# Shaping a minibinder against a DUF4280 protein

The target is a DUF4280 domain-containing protein from Actinomycetes: MSGNLVNGGTSISCPHGGRVVPASAPSSSGVRADGHPVPTAADVFTVVGCRHTVGGVRHPCATVRWTPARGGVLIDGSPVLLDTTPALCFSAALVPQGPPVVAAGASRGVSSR

The starting design is a minibinder of 93 residues: HSSSYYKSLTLKIEYKNGRTRTIKFEADKSESISAAVKEEDGRPVLEFKVGGIELEIDLERIKKVSVEVEMESPEEAAEILAEMEKIRKELEQ

Folding the sequences together gives this model.
């Protein structure tokens, strides 16, 4: 499993610029990464601020579903999420809207050669 | 003791209030694993690094830590277990 860990400080957006956030405090509150809580596939993610329309009708993203691969790190039996973890955003009508965009973390300006 | 494969590592943490936390790592290949007790904002935390993932696990009011390691190299398993045993002894004061 490869990728950067998703934590509470990770910028995640829907394909339309809405912000993806955990709906409630993560069940893994005693586990942190970079000072932020670490969500798992057991946590619910919602989208706020999506203004997507189809044919002039509002059709915003509402939720995200993650499909983590087996292996890697599990917290209380639920896998952590990586920026490479497969996922889709869904509207309130459960229509797929495309994958979320996970920023490469709040990385330090590290240059590599 | 140079090369080995980590198959799995499981940390079980029991807190004094009866709450539990289980951290498990499963890998197909050898990954580096390290652990150290550190202080963050005046609270003890376990810094646990595996496979490029770094976690800080809250150790405040911990009652018990159990560690299970599955790997090919007994030497590296012993190193991991020794680090966890040191943490367990420090917390059982």
């Amino acid at each position: 499993m490869s990728g950067n860990l998703v934590n509470g400080g990770t910028s995640i957006s829907c394909p339309h610029g809405g912000r993806v956030v955990p709906a409630s405090a993560p069940s893994s509150s005693g586990v942190r990464a970079d000072g932020h809580p670490v969500p798992t596939a057991a946590d619910v993610f919602t989208v706020v601020g999506c203004r997507h329309t189809v044919g002039g009708v509002r059709h915003p993203c509402a939720t995200v579903r993650w499909t983590p691969a087996r292996g890697g790190v599990l917290i209380d039996g639920s896998p952590v999420l990586l920026d490479t973890t497969p996922a889709l955003c869904f509207s309130a009508a459960l229509v797929p809207q495309g994958p979320p965009v996970v920023a490469a973390g709040a990385s330090r300006g590290v240059s590599s050669r | 003791h140079s090369s080995s494969y980590y198959k799995s590592l499981t940390l079980k943490i029991e807190y004094k209030n009866g709450r539990t936390r289980t951290i498990k790592f499963e890998a197909d290949k050898s990954e580096s694993i390290s652990a150290a007790v550190k202080e963050e904002d005046g609270r003890p935390v376990l810094e646990f690094k595996v496979g490029g993932i770094e976690l800080e696990i809250d150790l405040e009011r911990i009652k018990k830590v159990s560690v299970e390691v599955e790997m090919e190299s007994p030497e590296e398993a012993a190193e991991i277990l020794a680090e966890m045993e040191k943490i367990r002894k420090e917390l059982e004061q």

The binder meets the site with two strands. Strand 2 pairs its backbone with target Gly72, Leu74 and Asp76, while strand 5 pairs with target Gly30 and Arg32. Binder Ile53, Leu55 and Ile57 rest on a hydrophobic patch that includes target Leu5, Val31 and Val73, and binder Arg21 forms a salt bridge with target Asp76.

All structures and binding effects here are computed, not measured. Each variant is built on the best design so far, the incumbent, and compared with it. Substitutions always refer to the binder.

## The paired strands and the target's Asp76

Carrying Arg19→Leu/Thr22→Arg/Glu26→Leu/Asp58→Asn, the binder is predicted to bind like the incumbent. Binder positions 22, 26 and 58 keep their backbone hydrogen bonds to target Asp76, Gly72 and Gly30, plausibly because such bonds can survive a change of side chain. The new Leu26 also touches target Gly71, while position 19 still has no lasting contact. The starting design stays.

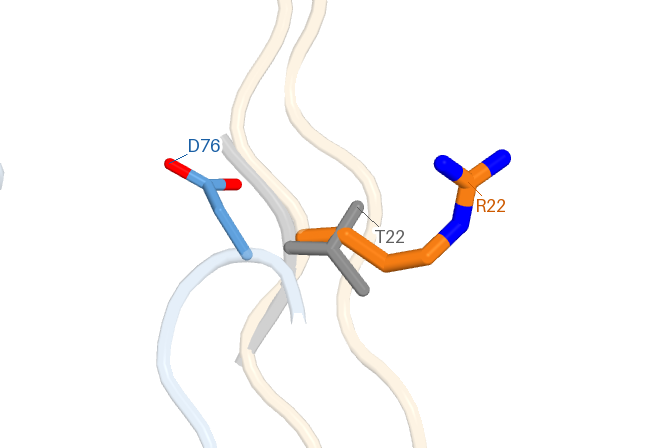
Thr22→Arg beside target Asp76, with the old side chain in gray, the new one in orange and the target in blue. Here and below, any dashes link polar atoms that lie close in one sampled model; the discussion ignores those that don't recur across predictions.

With Arg21→Leu/Ile53→Pro, the modelled association seems to deteriorate. The variant cannot be placed reliably, so its contacts are unknown. It gives up the arginine that bridged to target Asp76 and the isoleucine that covered target Leu5 and Val73. Proline lacks an amide hydrogen and may distort strand 5, but neither change is tested alone.

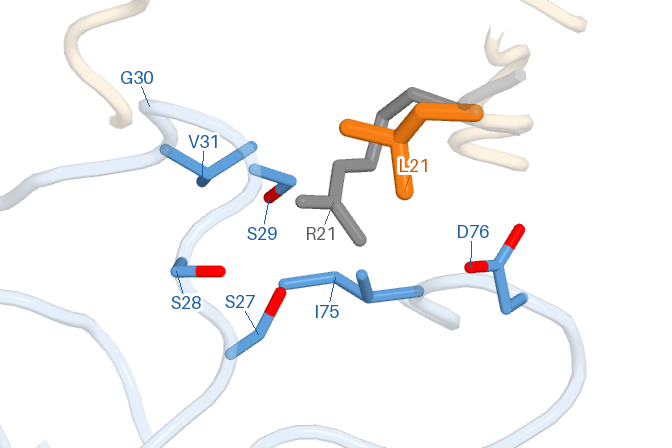
Arg21→Leu near target Ser27, Ser28, Val31 and Asp76.

The computed outcome of Phe25→Trp/Glu26→Lys/Leu55→Phe is a loss of binding. Again no dependable complex emerges. Binder Phe25 had only grazed target Gly72 and Val73, and Leu55 had rested on target Val31. Enlarging both together might crowd the interface, although the charge reversal at position 26 could also matter.

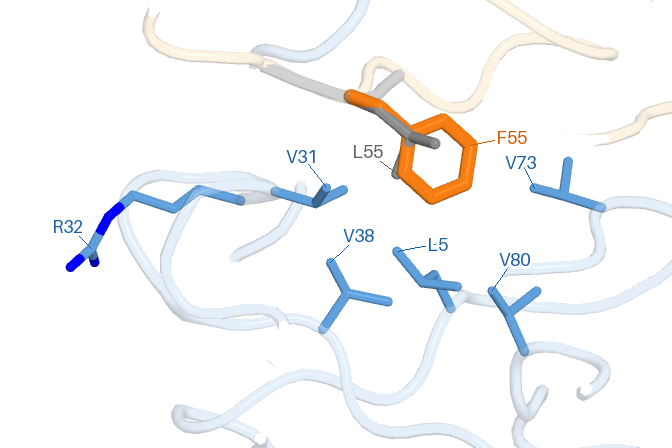
Leu55→Phe among target Leu5, Val31, Val38 and Val73.

The Arg21→Ser/Val65→Glu/Val67→Ala variant looks, in prediction, like neither a better nor a worse binder than the incumbent. Serine only brushes target Asp76, and the strand 6 changes make no persistent contact. Binder Ile53 now reaches target Leu82 and binder Leu55 reaches target Val73, while binder Arg61 nears the like-charged target Arg32. The salt bridge appears dispensable here, though the variant is not kept.

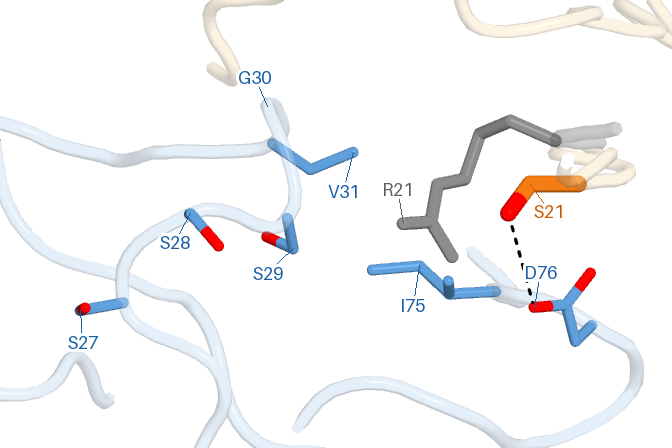
Arg21→Ser near target Ser28, Val31 and Asp76.

Carrying Lys24→Met/Glu56→Asn, the binder is expected to bind worse than the incumbent. Backbone pairing with target Leu74 and Arg32 survives, but the shorter, uncharged Asn56 no longer lies against that arginine. This small change in contacts does not establish which substitution is responsible.

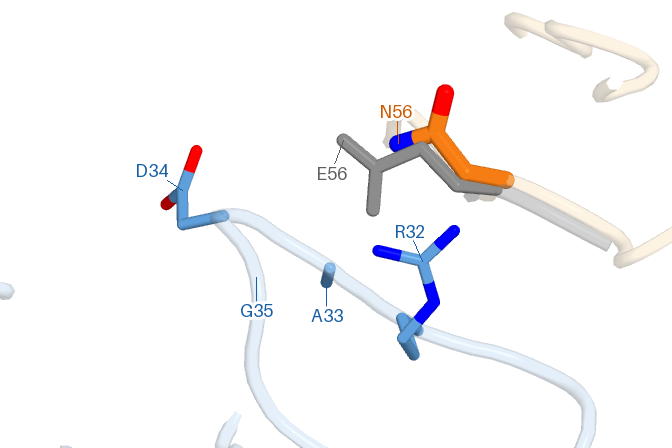
Glu56→Asn beside target Arg32 through Gly35.

With Arg21→Ala/Thr22→Gln, predicted association weakens. The original residues both engaged target Asp76, and the variant has no trustworthy placement. Since serine at 21 and arginine at 22 were each tolerated in other combinations, the old contacts offer no clear explanation.

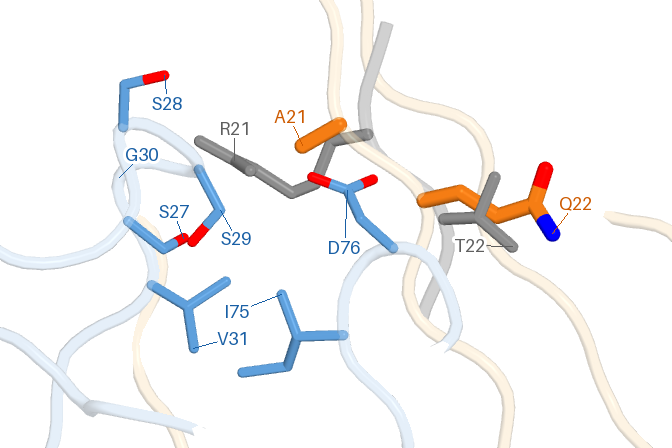
Arg21→Ala/Thr22→Gln near target Ser28, Val31, Ile75 and Asp76.

## The hydrophobic patch and the Gly71 loop

The outcome of Leu55→Pro/Glu56→Trp is a large loss of predicted binding. Binder Leu55 had covered target Val31, and Glu56 had paired with target Arg32; now the binding geometry is uncertain. Proline probably disrupts the strand just where it must pair, though the bulky tryptophan may share the blame.

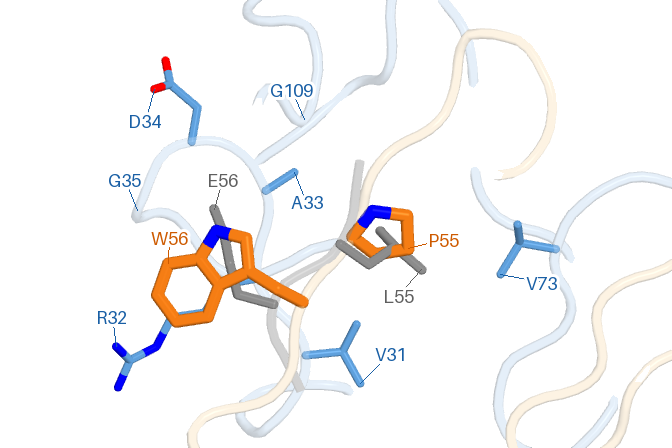
Leu55→Pro/Glu56→Trp near target Val31, Arg32 and Val73.

The Glu26→Leu/Glu54→Leu variant looks level with the incumbent in computed binding. Binder Leu26 adds contact with target Gly71 and Leu74, while position 54 remains at the fringe, near target Arg32 and Ala33. Extra nonpolar contact evidently need not bring a gain, and the starting design remains.

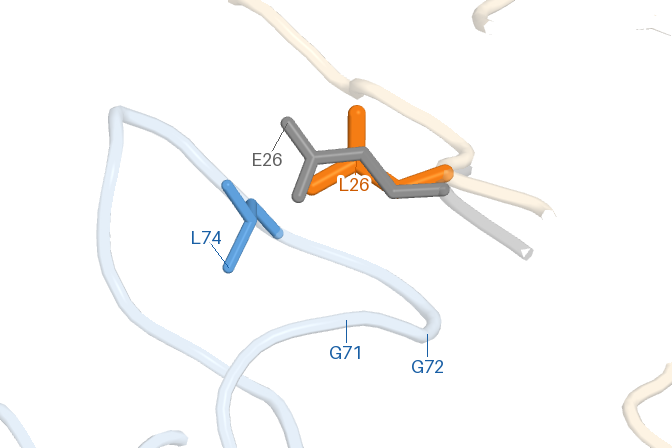
Glu26→Leu beside target Gly71, Gly72 and Leu74.

Carrying Arg19→His/Ile53→Val/Leu55→Gln, the binder is predicted to bind far worse than the incumbent. No reliable arrangement is found. Valine shortens the side chain over target Leu5 and Val73, and glutamine brings a polar amide toward target Val31. Poorer coverage of the hydrophobic patch is a reasonable inference, since burying an amide without hydrogen-bond partners is costly.

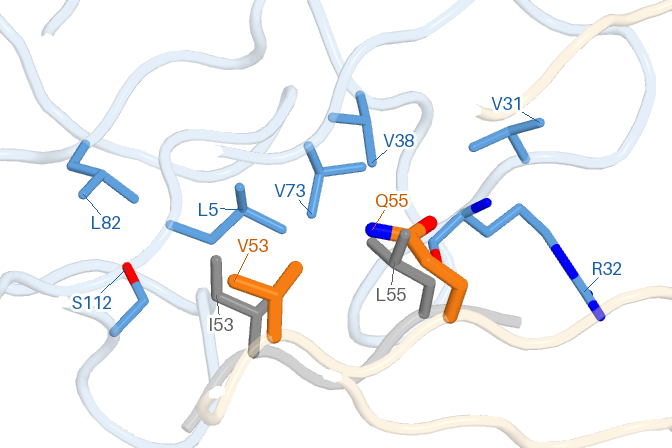
Ile53→Val/Leu55→Gln among target Leu5, Val31, Val73 and Leu82.

With Glu26→Tyr/Ile53→Leu, the modelled association seems to improve. Binder Tyr26 keeps its backbone bond and lies against target Gly71, Gly72 and Leu74, where the glycines leave room for a flat ring. Binder Leu53 retains target Leu5 and trades Val73 for Met1 and Leu82. Binder Leu55 picks up target Leu5 and Val73, although Glu56 stops leaning on target Arg32. Broader nonpolar coverage may explain the gain, and both substitutions enter the new incumbent.

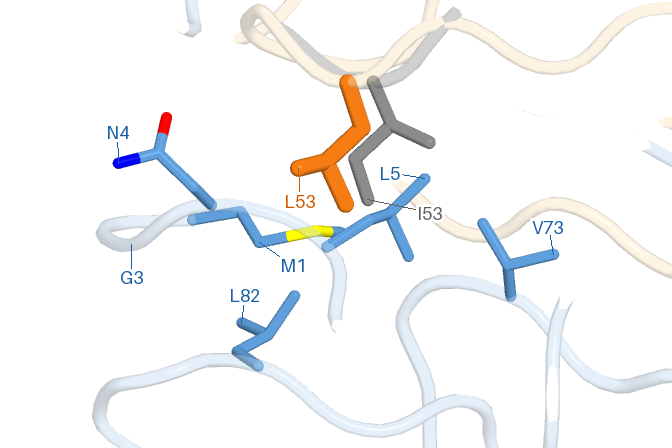
Ile53→Leu among target Met1, Leu5, Val73 and Leu82.

## Around the target's Ser29 and Val31

The predicted outcome of Arg21→Leu/Lys24→Thr/Ile57→Val is a gain in binding. Position 21 exchanges its salt bridge for nonpolar contact with target Val31. Binder Thr24 stays paired with target Leu74, and Val57 only skims target Gly30. Nearby, binder Arg19 gains a hydrogen bond to the target's Ser29 backbone, and binder Asp58 settles against Gly30. All three substitutions are carried forward. Leucine's acceptance here suggests that proline was the trouble in Arg21→Leu/Ile53→Pro.

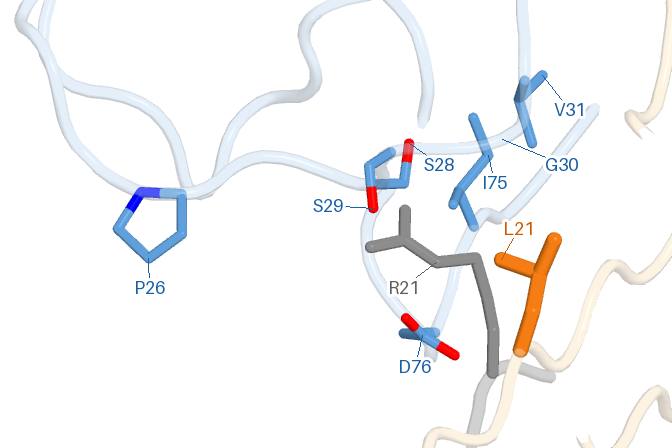
Arg21→Leu near target Ser29, Val31 and Asp76.

The Phe25→Leu/Leu55→Phe/Ser66→Thr variant is modelled as neither a better nor a worse binder. Position 25 still meets target Val73, position 55 still covers target Leu5, Val31, Val38 and Val73, and position 66 stays out of steady contact. Binder Val57 gains target Val31, while binder Asp58 lets go of target Gly30. These shifts may offset each other, and the incumbent stands.

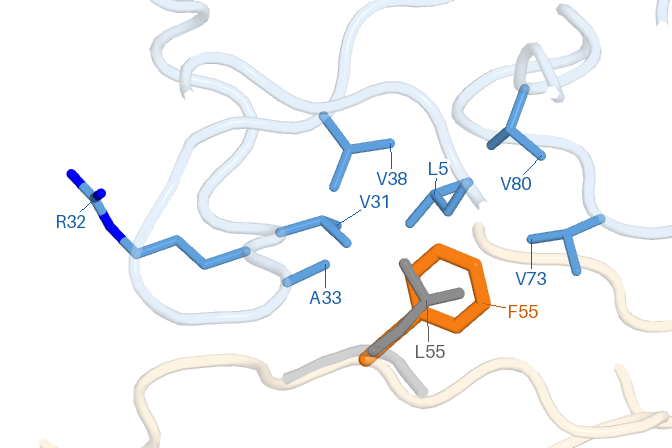
Leu55→Phe facing target Leu5, Val31, Val38 and Val73.

Carrying Arg19→Pro/Leu21→Asp/Arg43→Lys/Leu53→Ile, the binder is expected to bind worse than the incumbent. Binder Asp21 hydrogen-bonds to target Ser29 and Gly30 but puts a negative charge near target Asp76. Pro19 loses the bond to target Ser29, Ile53 trades target Met1 for Val73, and binder Leu55 loses target Val38 and Val73. Repulsion and altered packing may outweigh the new bonds and the relief of a like-charge approach between position 43 and target Arg32.

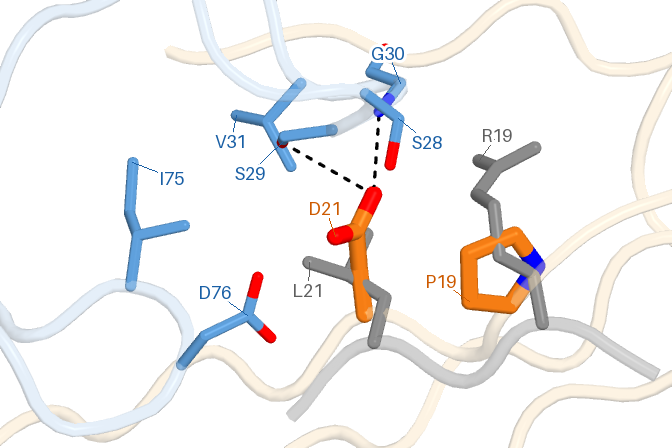
Arg19→Pro/Leu21→Asp near target Ser28, Ser29, Gly30 and Asp76.

With Ser3→Glu/Phe25→Leu/Leu55→Phe/Val67→Ala, computed association seems to improve. Binder Leu25 and Phe55 keep their predecessors' hydrophobic partners. Binder Tyr15 gains a hydrogen bond to the target's Ser29 backbone, and binder Glu56 and Val57 settle on target Arg32 and Val31. Meanwhile, binder Leu21 and Ile23 leave Val31, and Asp58 loses its pairing with target Gly30.

All four substitutions join the incumbent. Notice, however, that the same changes at 25 and 55 were neutral alongside Ser66→Thr. Neither Glu3 nor Ala67 holds a contact with the target, so any contribution from them is presumably indirect.

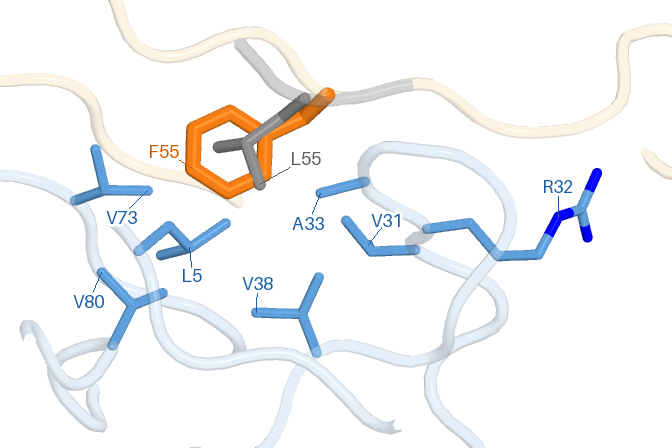
Leu55→Phe surrounded by target Leu5, Val31, Val38, Val73 and Val80.

## The strand edges and the side chains between them

The outcome of Leu25→Pro/Tyr26→Phe/Glu56→Leu/Asp58→Tyr is a large loss of predicted binding. The complex is too uncertain to read. Binder Leu25 had rested on target Val73, between residues paired with target Leu74 and Gly72, so proline could upset that whole stretch of strand 2. The other substitutions cannot be judged separately.

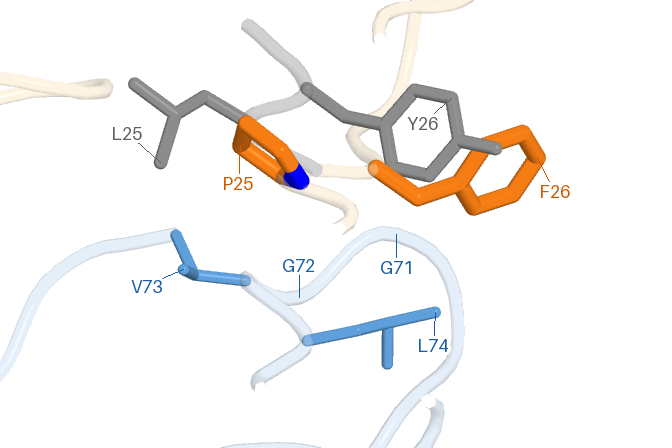
Leu25→Pro/Tyr26→Phe beside target Gly71 through Leu74.

The Glu54→Asp/Phe55→Tyr/Asp58→Asn variant looks, as modelled, like a worse binder than the incumbent. Positions 54 and 58 are only marginally engaged. Tyr55 meets the same target residues as phenylalanine but brings a hydroxyl among leucine and valine side chains, a possible penalty. Binder Val50 and Leu53 also lose target Met1, and Tyr15 loses its bond to target Ser29.

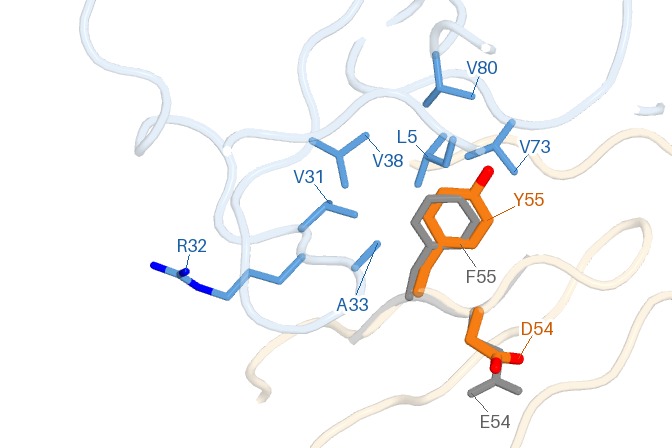
Glu54→Asp/Phe55→Tyr near target Leu5, Val31, Arg32, Val38 and Val73.

Carrying Glu3→Lys/Leu21→Phe/Thr24→Ile/Glu31→Ser, the binder is predicted to bind worse than the incumbent. Phe21 adds contact with target Val31, and Ile24 preserves the interactions with target Leu74. However, binder loop position 31 loses its hydrogen bond to the target's Met1 backbone, and binder Leu25 leaves target Val73. Those losses, or the shift toward positive charge, could account for the decline.

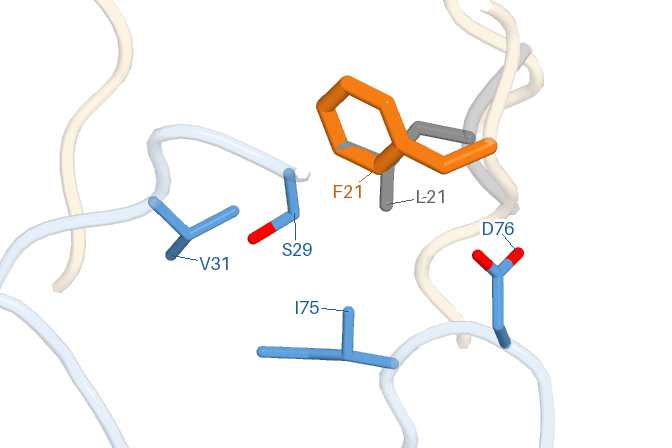
Leu21→Phe near target Ser29, Val31, Ile75 and Asp76.

With Thr22→Lys/Glu56→Tyr, the modelled association seems to hold. Backbone bonds to target Asp76 and Arg32 persist. Tyr56 does not lie against that arginine, but binder Glu40 forms a salt bridge with it, perhaps compensating. Binder Phe55 gains target Ala33, and binder Val50 loses target Met1. The incumbent is retained.

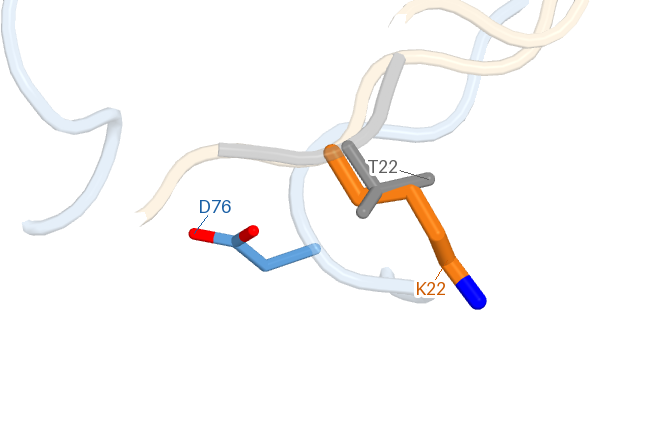
Thr22→Lys beside target Asp76.

## The whole interface

The best design carries Ser3→Glu/Arg21→Leu/Lys24→Thr/Phe25→Leu/Glu26→Tyr/Ile53→Leu/Leu55→Phe/Ile57→Val/Val67→Ala and is predicted to bind far better than the start.

Its sequence is: HSESYYKSLTLKIEYKNGRTLTITLYADKSESISAAVKEEDGRPVLEFKVGGLEFEVDLERIKKVSAEVEMESPEEAAEILAEMEKIRKELEQ

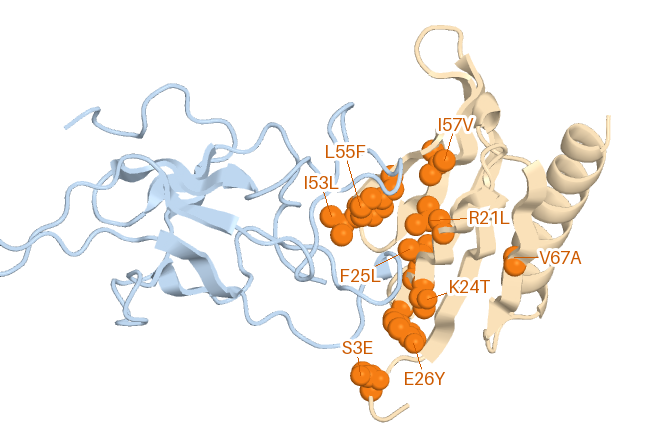
The whole final complex, with the target in pale blue, the binder in pale orange and side chains that differ from the start as orange spheres.

The predictions favor a binder that pairs with two stretches of target backbone: positions 22, 24 and 26 with target Asp76, Leu74 and Gly72, and position 56 with target Arg32. Position 22 accommodates threonine, arginine or lysine.

They also favor nonpolar side chains across the hydrophobic patch. Leucine or phenylalanine at 55 covers target Leu5, Val31, Val38 and Val73, and leucine at 53 reaches target Met1 and Leu82. Leucine or phenylalanine at 25 meets target Val73, and valine at 57 meets target Val31. At the rim, the favored combination has tyrosine at 26 over the target's glycines and leucine at 21 near target Ser29, with no need for a salt bridge there.

What the predictions disfavor is proline within either pairing strand, a polar group at 55, a negative charge at 21 beside target Asp76, and possibly large rings at both 25 and 55. Because every variant changes several residues, these preferences are best supported in the combinations described.